Side-chain swaps in a minibinder for a molybdopterin synthase sulfur carrier

The target is the sulfur carrier subunit of molybdopterin synthase from Bacillota, or possibly one domain of it. Its site combines a partly hydrophobic face of beta strands with nearby loops and the C-terminal tail.

Target sequence: MMRVTVRVMGNLIGIIGCNSFVIKLDKNATIHDLLKKISELHGEKFKKEVLNQEGKGLAPRYKILINGKNIKTMDYFDTVLENGQTIHIMPPVAGG

Starting minibinder, 92 residues: MSRREEYKAALRRAARVLEQIARDLKDNVSNAEMVAIIKAQLEDFPPEIVRELVEVYNEFAREDPEFEAALRRGEHRKQLRKIARELRRRAR

A model of the two together, with the target as the first chain:
Amino acid sequence: MMRVTVRVMGNLIGIIGCNSFVIKLDKNATIHDLLKKISELHGEKFKKEVLNQEGKGLAPRYKILINGKNIKTMDYFDTVLENGQTIHIMPPVAGG
Amino acid sequence: MSRREEYKAALRRAARVLEQIARDLKDNVSNAEMVAIIKAQLEDFPPEIVRELVEVYNEFAREDPEFEAALRRGEHRKQLRKIARELRRRAR
Repeated sequence: MMRVTVRVMGNLIGIIGCNSFVIKLDKNATIHDLLKKISELHGEKFKKEVLNQEGKGLAPRYKILINGKNIKTMDYFDTVLENGQTIHIMPPVAGG
Repeated sequence: MSRREEYKAALRRAARVLEQIARDLKDNVSNAEMVAIIKAQLEDFPPEIVRELVEVYNEFAREDPEFEAALRRGEHRKQLRKIARELRRRAR
């Protein structure tokens, strides 16, 4: 088992109820696995907010960073996670 | 409207980005992570706006030894708000 810290901003704070939390995952879990687990914990509000209509990508202008590196420069949803990483899920910027 | 007014509006938007980060992301994030978050949220901004933000940062860092010392301690909220306030001043 491994652990990652997830940090959220904006609308997600209200949906999740906190700005930071730890998730336990199986070894070799991916971003896809992480998002699936958060979806199981927080339901349709999280899925509709963060995932695109097909559920295979991020909603427009959402970004995910692993230790500050955008997953779009990695393997996107297939990016493998490592124990102790910090994942930021960042919504679009309001007002603009 | 005019290019100058569009520039000022973009400065105000950049300030709002920093204010939202300061409000939502407390002083518990490393400097490297904070820089990455700011870069990600300003990705679609005109380069000249990003350059002005960097200029403001450099001016504060040069003029106030506590500015960077606070950032090294993970105290980002006050510093981000200080930068945002200066960007808004320049947008007047």

On the binder's first helix, Arg13 and Val17 meet target Gly96 and Val93, while Asp24 rests against target Met9 and Ile13 and hydrogen-bonds to the Gly10 backbone. On the second helix, Ala36, Ile37, Ala40 and Gln41 cover a patch that includes target Leu65, Gly68, His88 and Met90. Binder Glu43 forms a salt bridge with target Lys72. All structures and effects described here come from computation, not experiment.

1. With E33L, I37N and Q41V in place, the binder is predicted to fall far behind the starting design, which is the current lead. Binder Ile37 originally lies against target His88 and Met90, and binder Gln41 hydrogen-bonds to the backbone of target Pro91. The variant cannot be placed reliably. Asparagine is less hydrophobic than isoleucine and valine's side chain cannot hydrogen-bond, so either change may contribute.

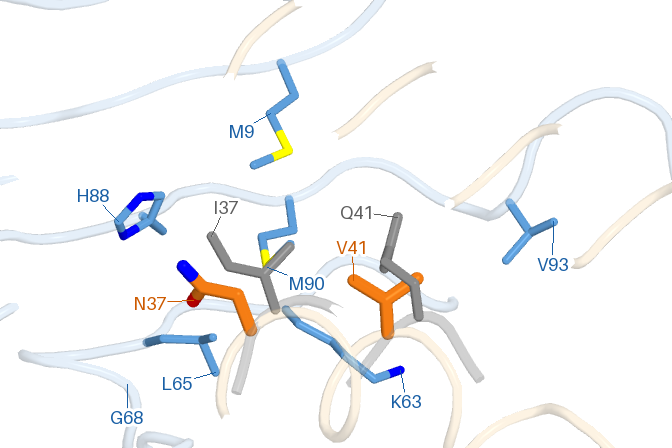
Binder swaps I37N and Q41V near target His88, Met90 and Val93, with old side chains gray, new ones orange and target residues blue. Here and below, any dashes link polar atoms that lie close in one sampled model; the discussion ignores those that don't recur across predictions.

2. Together, Q20K, I21L and Q41N make the design bind far worse in the prediction. Binder Gln20 only grazes the target's tail and Ile21 has no lasting contact, whereas Gln41 engages target Met90, Pro91 and Val93. The shorter asparagine may not reach them, but no dependable arrangement emerges to confirm this.

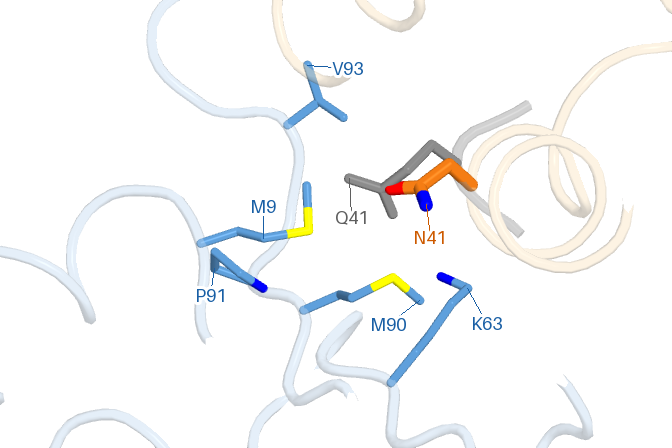
Binder swap Q41N near target Met90, Pro91 and Val93.

3. Due to E33R, the modelled interaction is undermined. Binder Glu33 lightly brushes target Asn67, Thr86 and His88, yet with arginine the binder's placement becomes uncertain. Greater length or reversed charge may suit this edge poorly.

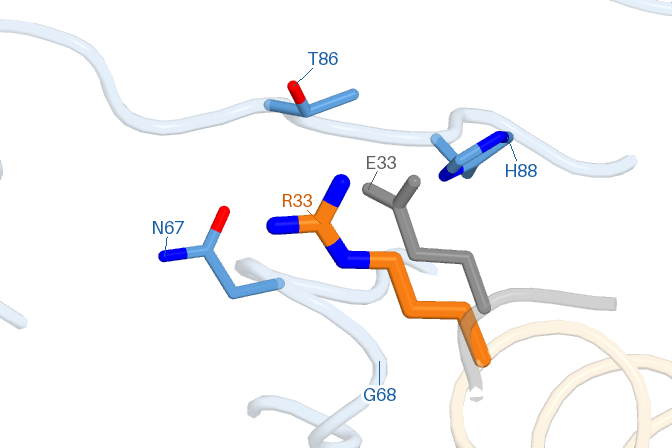
Binder swap E33R near target Asn67, Thr86 and His88.

4. Here R16Y keeps predicted binding about steady. Binder Arg16 skims target Gly95, while tyrosine settles against target Val93 and Ala94. The added contact with the tail brings no clear benefit, and the swap is not kept.

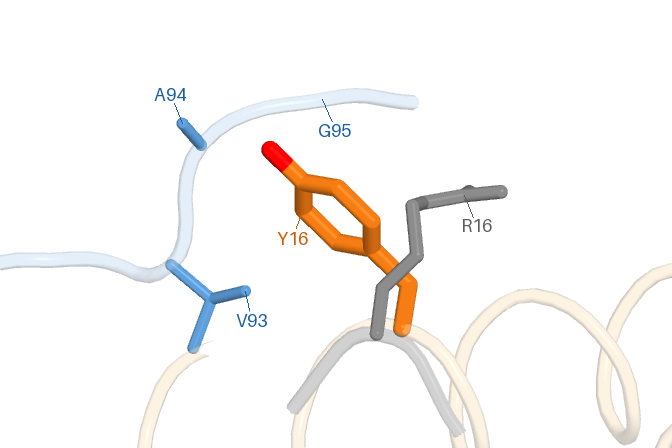
Binder swap R16Y near target Val93, Ala94 and Gly95.

5. N28A pushes expected binding essentially nowhere, and the lead stands. Binder residue 28 makes only glancing contact with target Arg7 in either form, suggesting that its amide side chain contributes little.

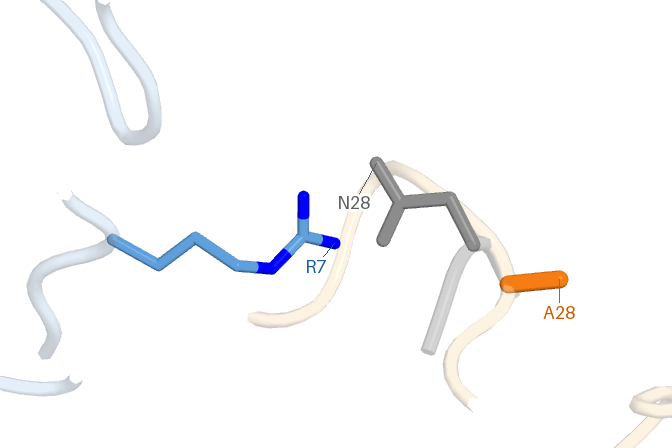
Binder swap N28A near target Arg7.

6. With D24N, N28M and E43L in place, the binder is predicted to underperform the lead badly. In the lead, binder Asp24 bonds to the backbone of target Gly10, and binder Glu43 pairs with target Lys72. Leucine cannot keep that salt bridge, a plausible cost, though the variant has no trustworthy placement and the swaps act together.

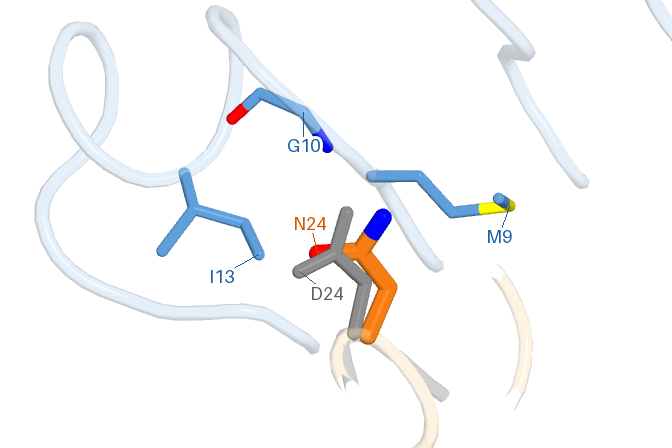
Binder swap D24N near target Met9, Gly10 and Ile13, with the variant laid onto the earlier design's pose.

7. The swaps V29I, A40L and E43A make computed binding worse. Binder Val29 originally just reaches target Arg7, and binder Ala40 sits against target Leu65. The new arrangement is unresolved, but leucine may crowd the sheet, and alanine at binder position 43 removes the charge that pairs with target Lys72.

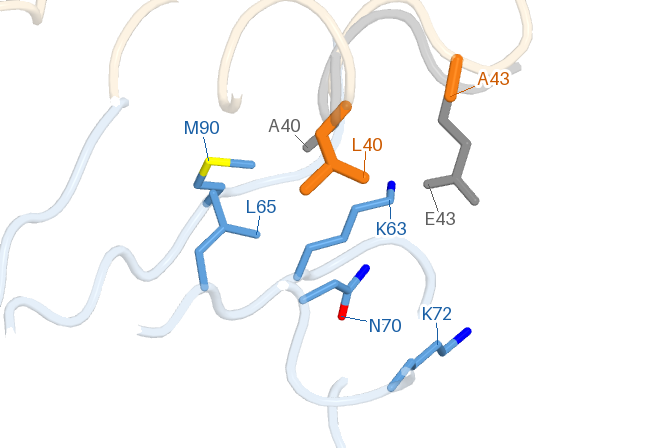
Binder swaps A40L and E43A near target Lys63, Leu65 and Lys72.

8. With D24N alone, the modelled interaction is largely undisturbed. Binder Asn24 touches target Met9 and Gly10 but gives up the backbone hydrogen bond and the Ile13 contact. A new salt bridge from binder Asp27 to target Arg7 may compensate. The swap is not kept, but it suggests that the loss in variant 6 involves N28M or E43L.

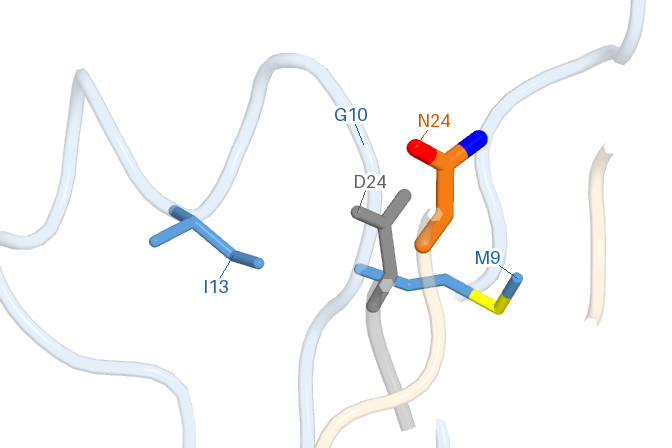
Binder swap D24N near target Met9, Gly10 and Ile13.

9. Here R16E leaves predicted binding about level, so the lead is unchanged. The faint contact with target Gly95 disappears. Since positive, aromatic and negative side chains fare alike, binder position 16 seems to carry little of the interface.

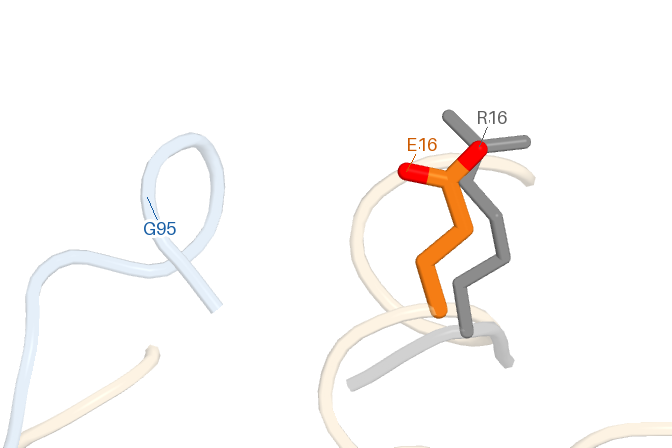
Binder swap R16E near target Gly95.

10. In combination, E33Y, A36L and I37A push expected binding sharply downward. Binder Ala36 lies directly against target Gly68, where leucine may not fit, and trimming binder Ile37 removes carbon atoms that cover target His88 and Met90. Both explanations are tentative, as the variant finds no convincing position.

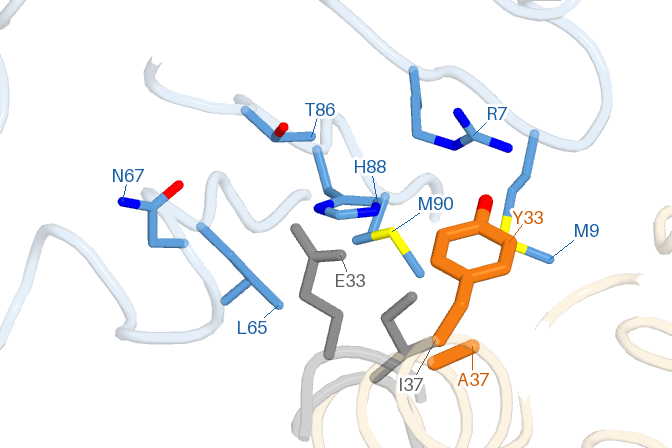
Binder swaps E33Y and I37A near target Asn67, His88 and Met90.

11. With Q20W, D24Q and I37L in place, the binder is predicted to trail the lead. Binder Trp20 spreads across target Met9, Pro91 and Val93, binder Gln24 keeps the bond to target Gly10 but loses Ile13, and binder Leu37 adds target Met9. Binder Glu33 also gains a salt bridge with target Arg7. These mostly richer contacts do not explain the decline.

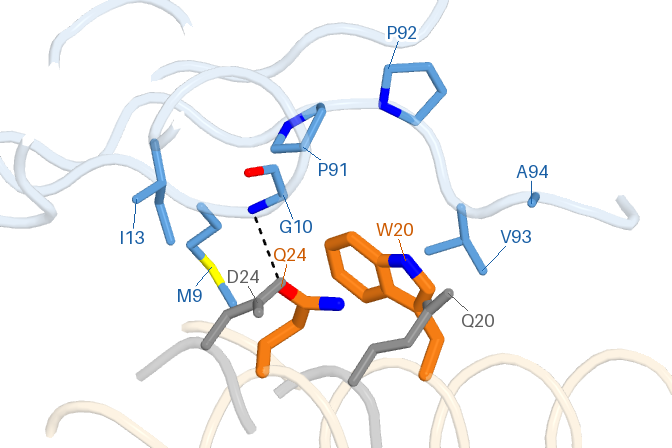
Binder swaps D24Q and Q20W near target Met9, Gly10, Pro91 and Val93.

12. A36G makes the design bind far better in the prediction. Where alanine presses on target Gly68, glycine only brushes Gly68 and Leu65. Elsewhere, binder Ile21 now meets target Met9, and binder Glu33 settles against target Asn67. Glycine usually destabilizes a helix, but removing the methyl group may let this one seat more snugly. This variant becomes the current lead.

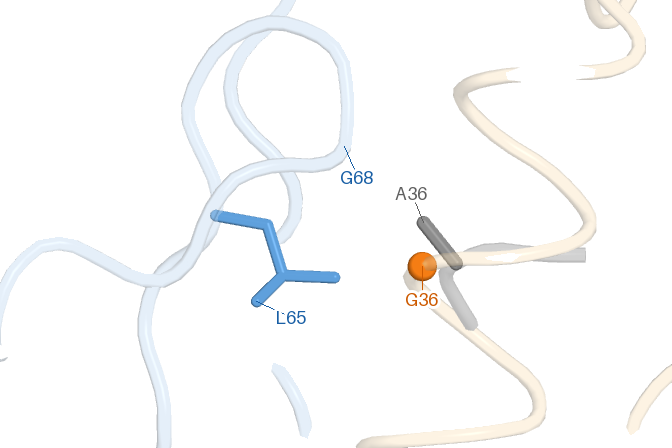
Binder swap A36G near target Leu65 and Gly68.

13. Due to V29D, G36N and I37Y, the modelled interaction is severely undermined. Asparagine restores bulk opposite target Gly68, and tyrosine must fit where binder Ile37 meets target Leu65, His88 and Met90. Crowding is a reasonable inference, although the new geometry is uncertain.

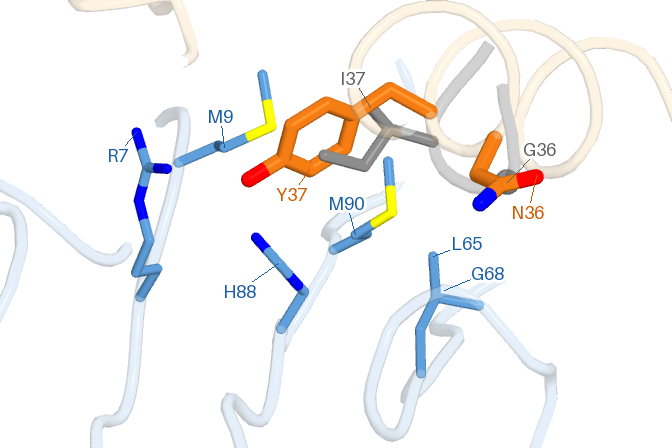
Binder swaps I37Y and G36N near target Leu65, Gly68, His88 and Met90.

14. Here D24R, E33A and I37F greatly lower predicted binding. The variant puts a long cation beside target Met9, shortens the side chain that meets target Asn67, Gly68 and His88, and again presents an aromatic ring to the sheet. No reliable complex results, and no single swap can be blamed.

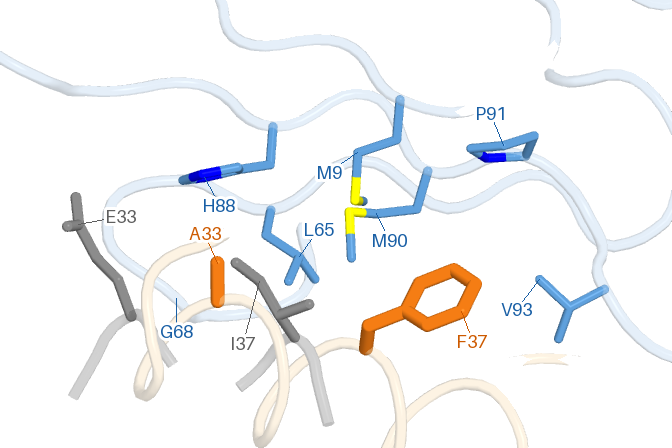
Binder swaps I37F and E33A near target Leu65, His88 and Met90.

15. Jointly, R16N, I21Q and D44E drive expected binding far downward. Binder residue 16 stays out of contact, and Glu44 gains salt bridges with target Arg61 and Lys63. However, binder Gln21 scarcely reaches target Met9, binder Val17 leaves target Val93, and binder Asp24 loses target Met9 and the Gly10 bond. The new charge pairs apparently cannot offset a loosened first helix.

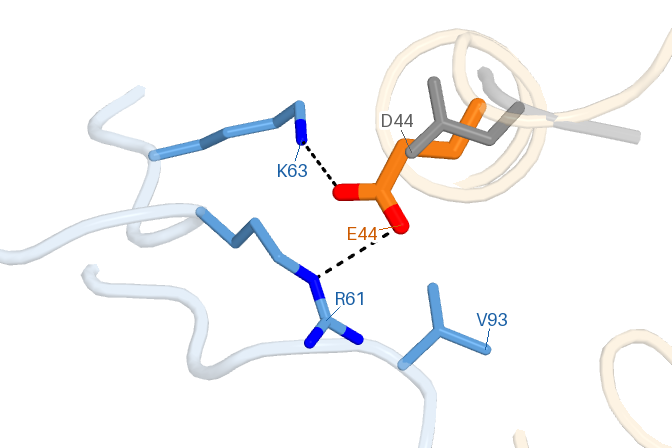
Binder swap D44E near target Arg61 and Lys63.

16. With E33T in place, the binder is predicted to underperform the lead. Glutamate spans target Asn67, Gly68 and His88, whereas threonine reaches only Gly68. Binder Ile21 and Asp24 also lose target Met9 and Ile13, respectively. A short, beta-branched side chain may lack the reach to keep the binder seated.

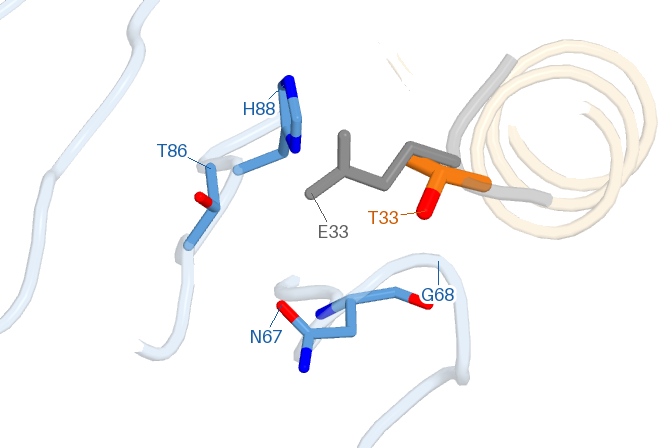
Binder swap E33T near target Asn67, Gly68 and His88.

17. The swaps Y7R, V29I and N31V make computed binding better, and all three pass into the current lead. Binder Ile29 rests against target Arg7, which the smaller valine only grazes, while binder positions 7 and 31 have no lasting target contact before or after. Binder Gln20 gains target Met9, and binder Glu43 and Asp44 form salt bridges with target Lys63 and Arg61, respectively, though binder Glu33 leaves target His88. The credit belongs to the set.

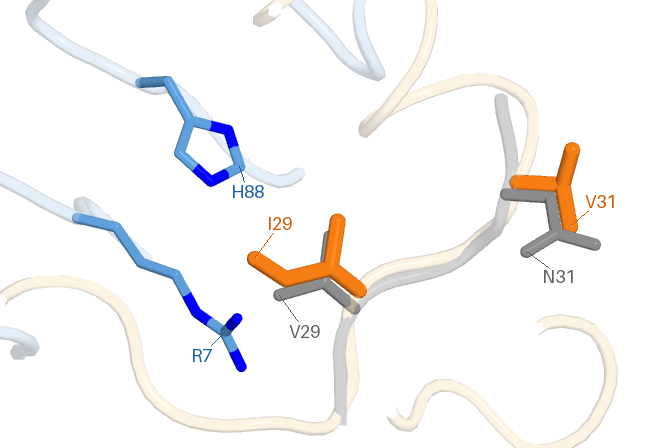
Binder swaps V29I and N31V, shown with target Arg7 and His88.

18. Due to I21L, the modelled interaction is weakened. Leucine still meets target Met9, but binder Leu25 loses target His88, binder Glu33 loses target Gly68, and binder Glu43 loses its salt bridge with target Lys63. Moving the side chain's branch point may alter how the helices sit together.

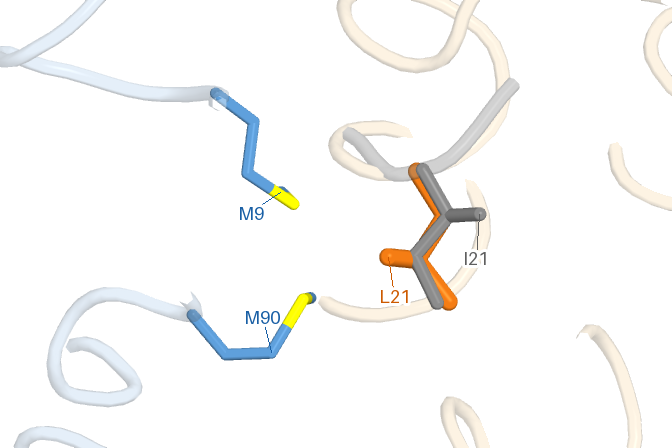
Binder swap I21L near target Met9 and Met90.

The best design is variant 17, which carries Y7R, V29I, N31V and A36G. It is predicted to bind far better than the starting design, and its interface is modelled with confidence.

Final sequence: MSRREERKAALRRAARVLEQIARDLKDNISVAEMVGIIKAQLEDFPPEIVRELVEVYNEFAREDPEFEAALRRGEHRKQLRKIARELRRRAR

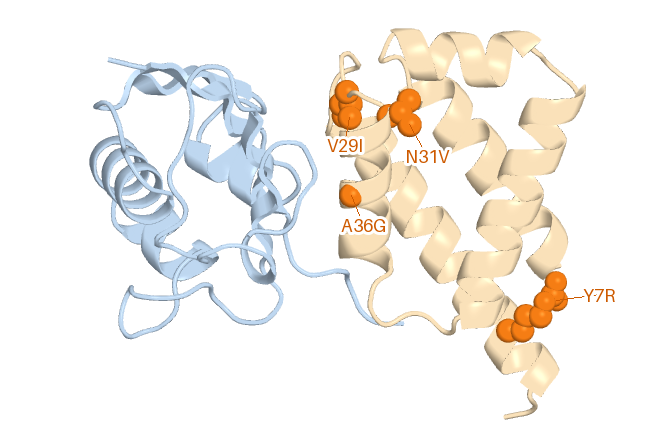
The whole final complex, with the target pale blue, the binder pale orange and side chains that differ from the start shown as orange spheres.

The predictions favor a second helix that lies close against the target's sheet. Glycine at binder position 36, opposite target Gly68, gives the clearest gain. Around it, the favored binder keeps a small Ala40 against target Leu65, an aliphatic Ile37 over target Leu65, His88 and Met90, and a Gln41 long enough to bond to the backbone of target Pro91, although these three are varied only in combinations. At binder position 33, glutamate is preferred to arginine or threonine.

Around target Met9, the predictions favor isoleucine at binder position 21 and accept aspartate or asparagine at 24. At the edges, they favor a binder with Ile29 against target Arg7, accompanied by binder Arg7 and Val31, and with acidic residues at 43 and 44 facing target Arg61, Lys63 and Lys72. Binder position 16 appears tolerant, and 28 accepts alanine. The combinations to avoid add bulk at binder positions 36 or 40, put polar, tiny or aromatic side chains at 37, shorten Gln41 or remove the charge at 43.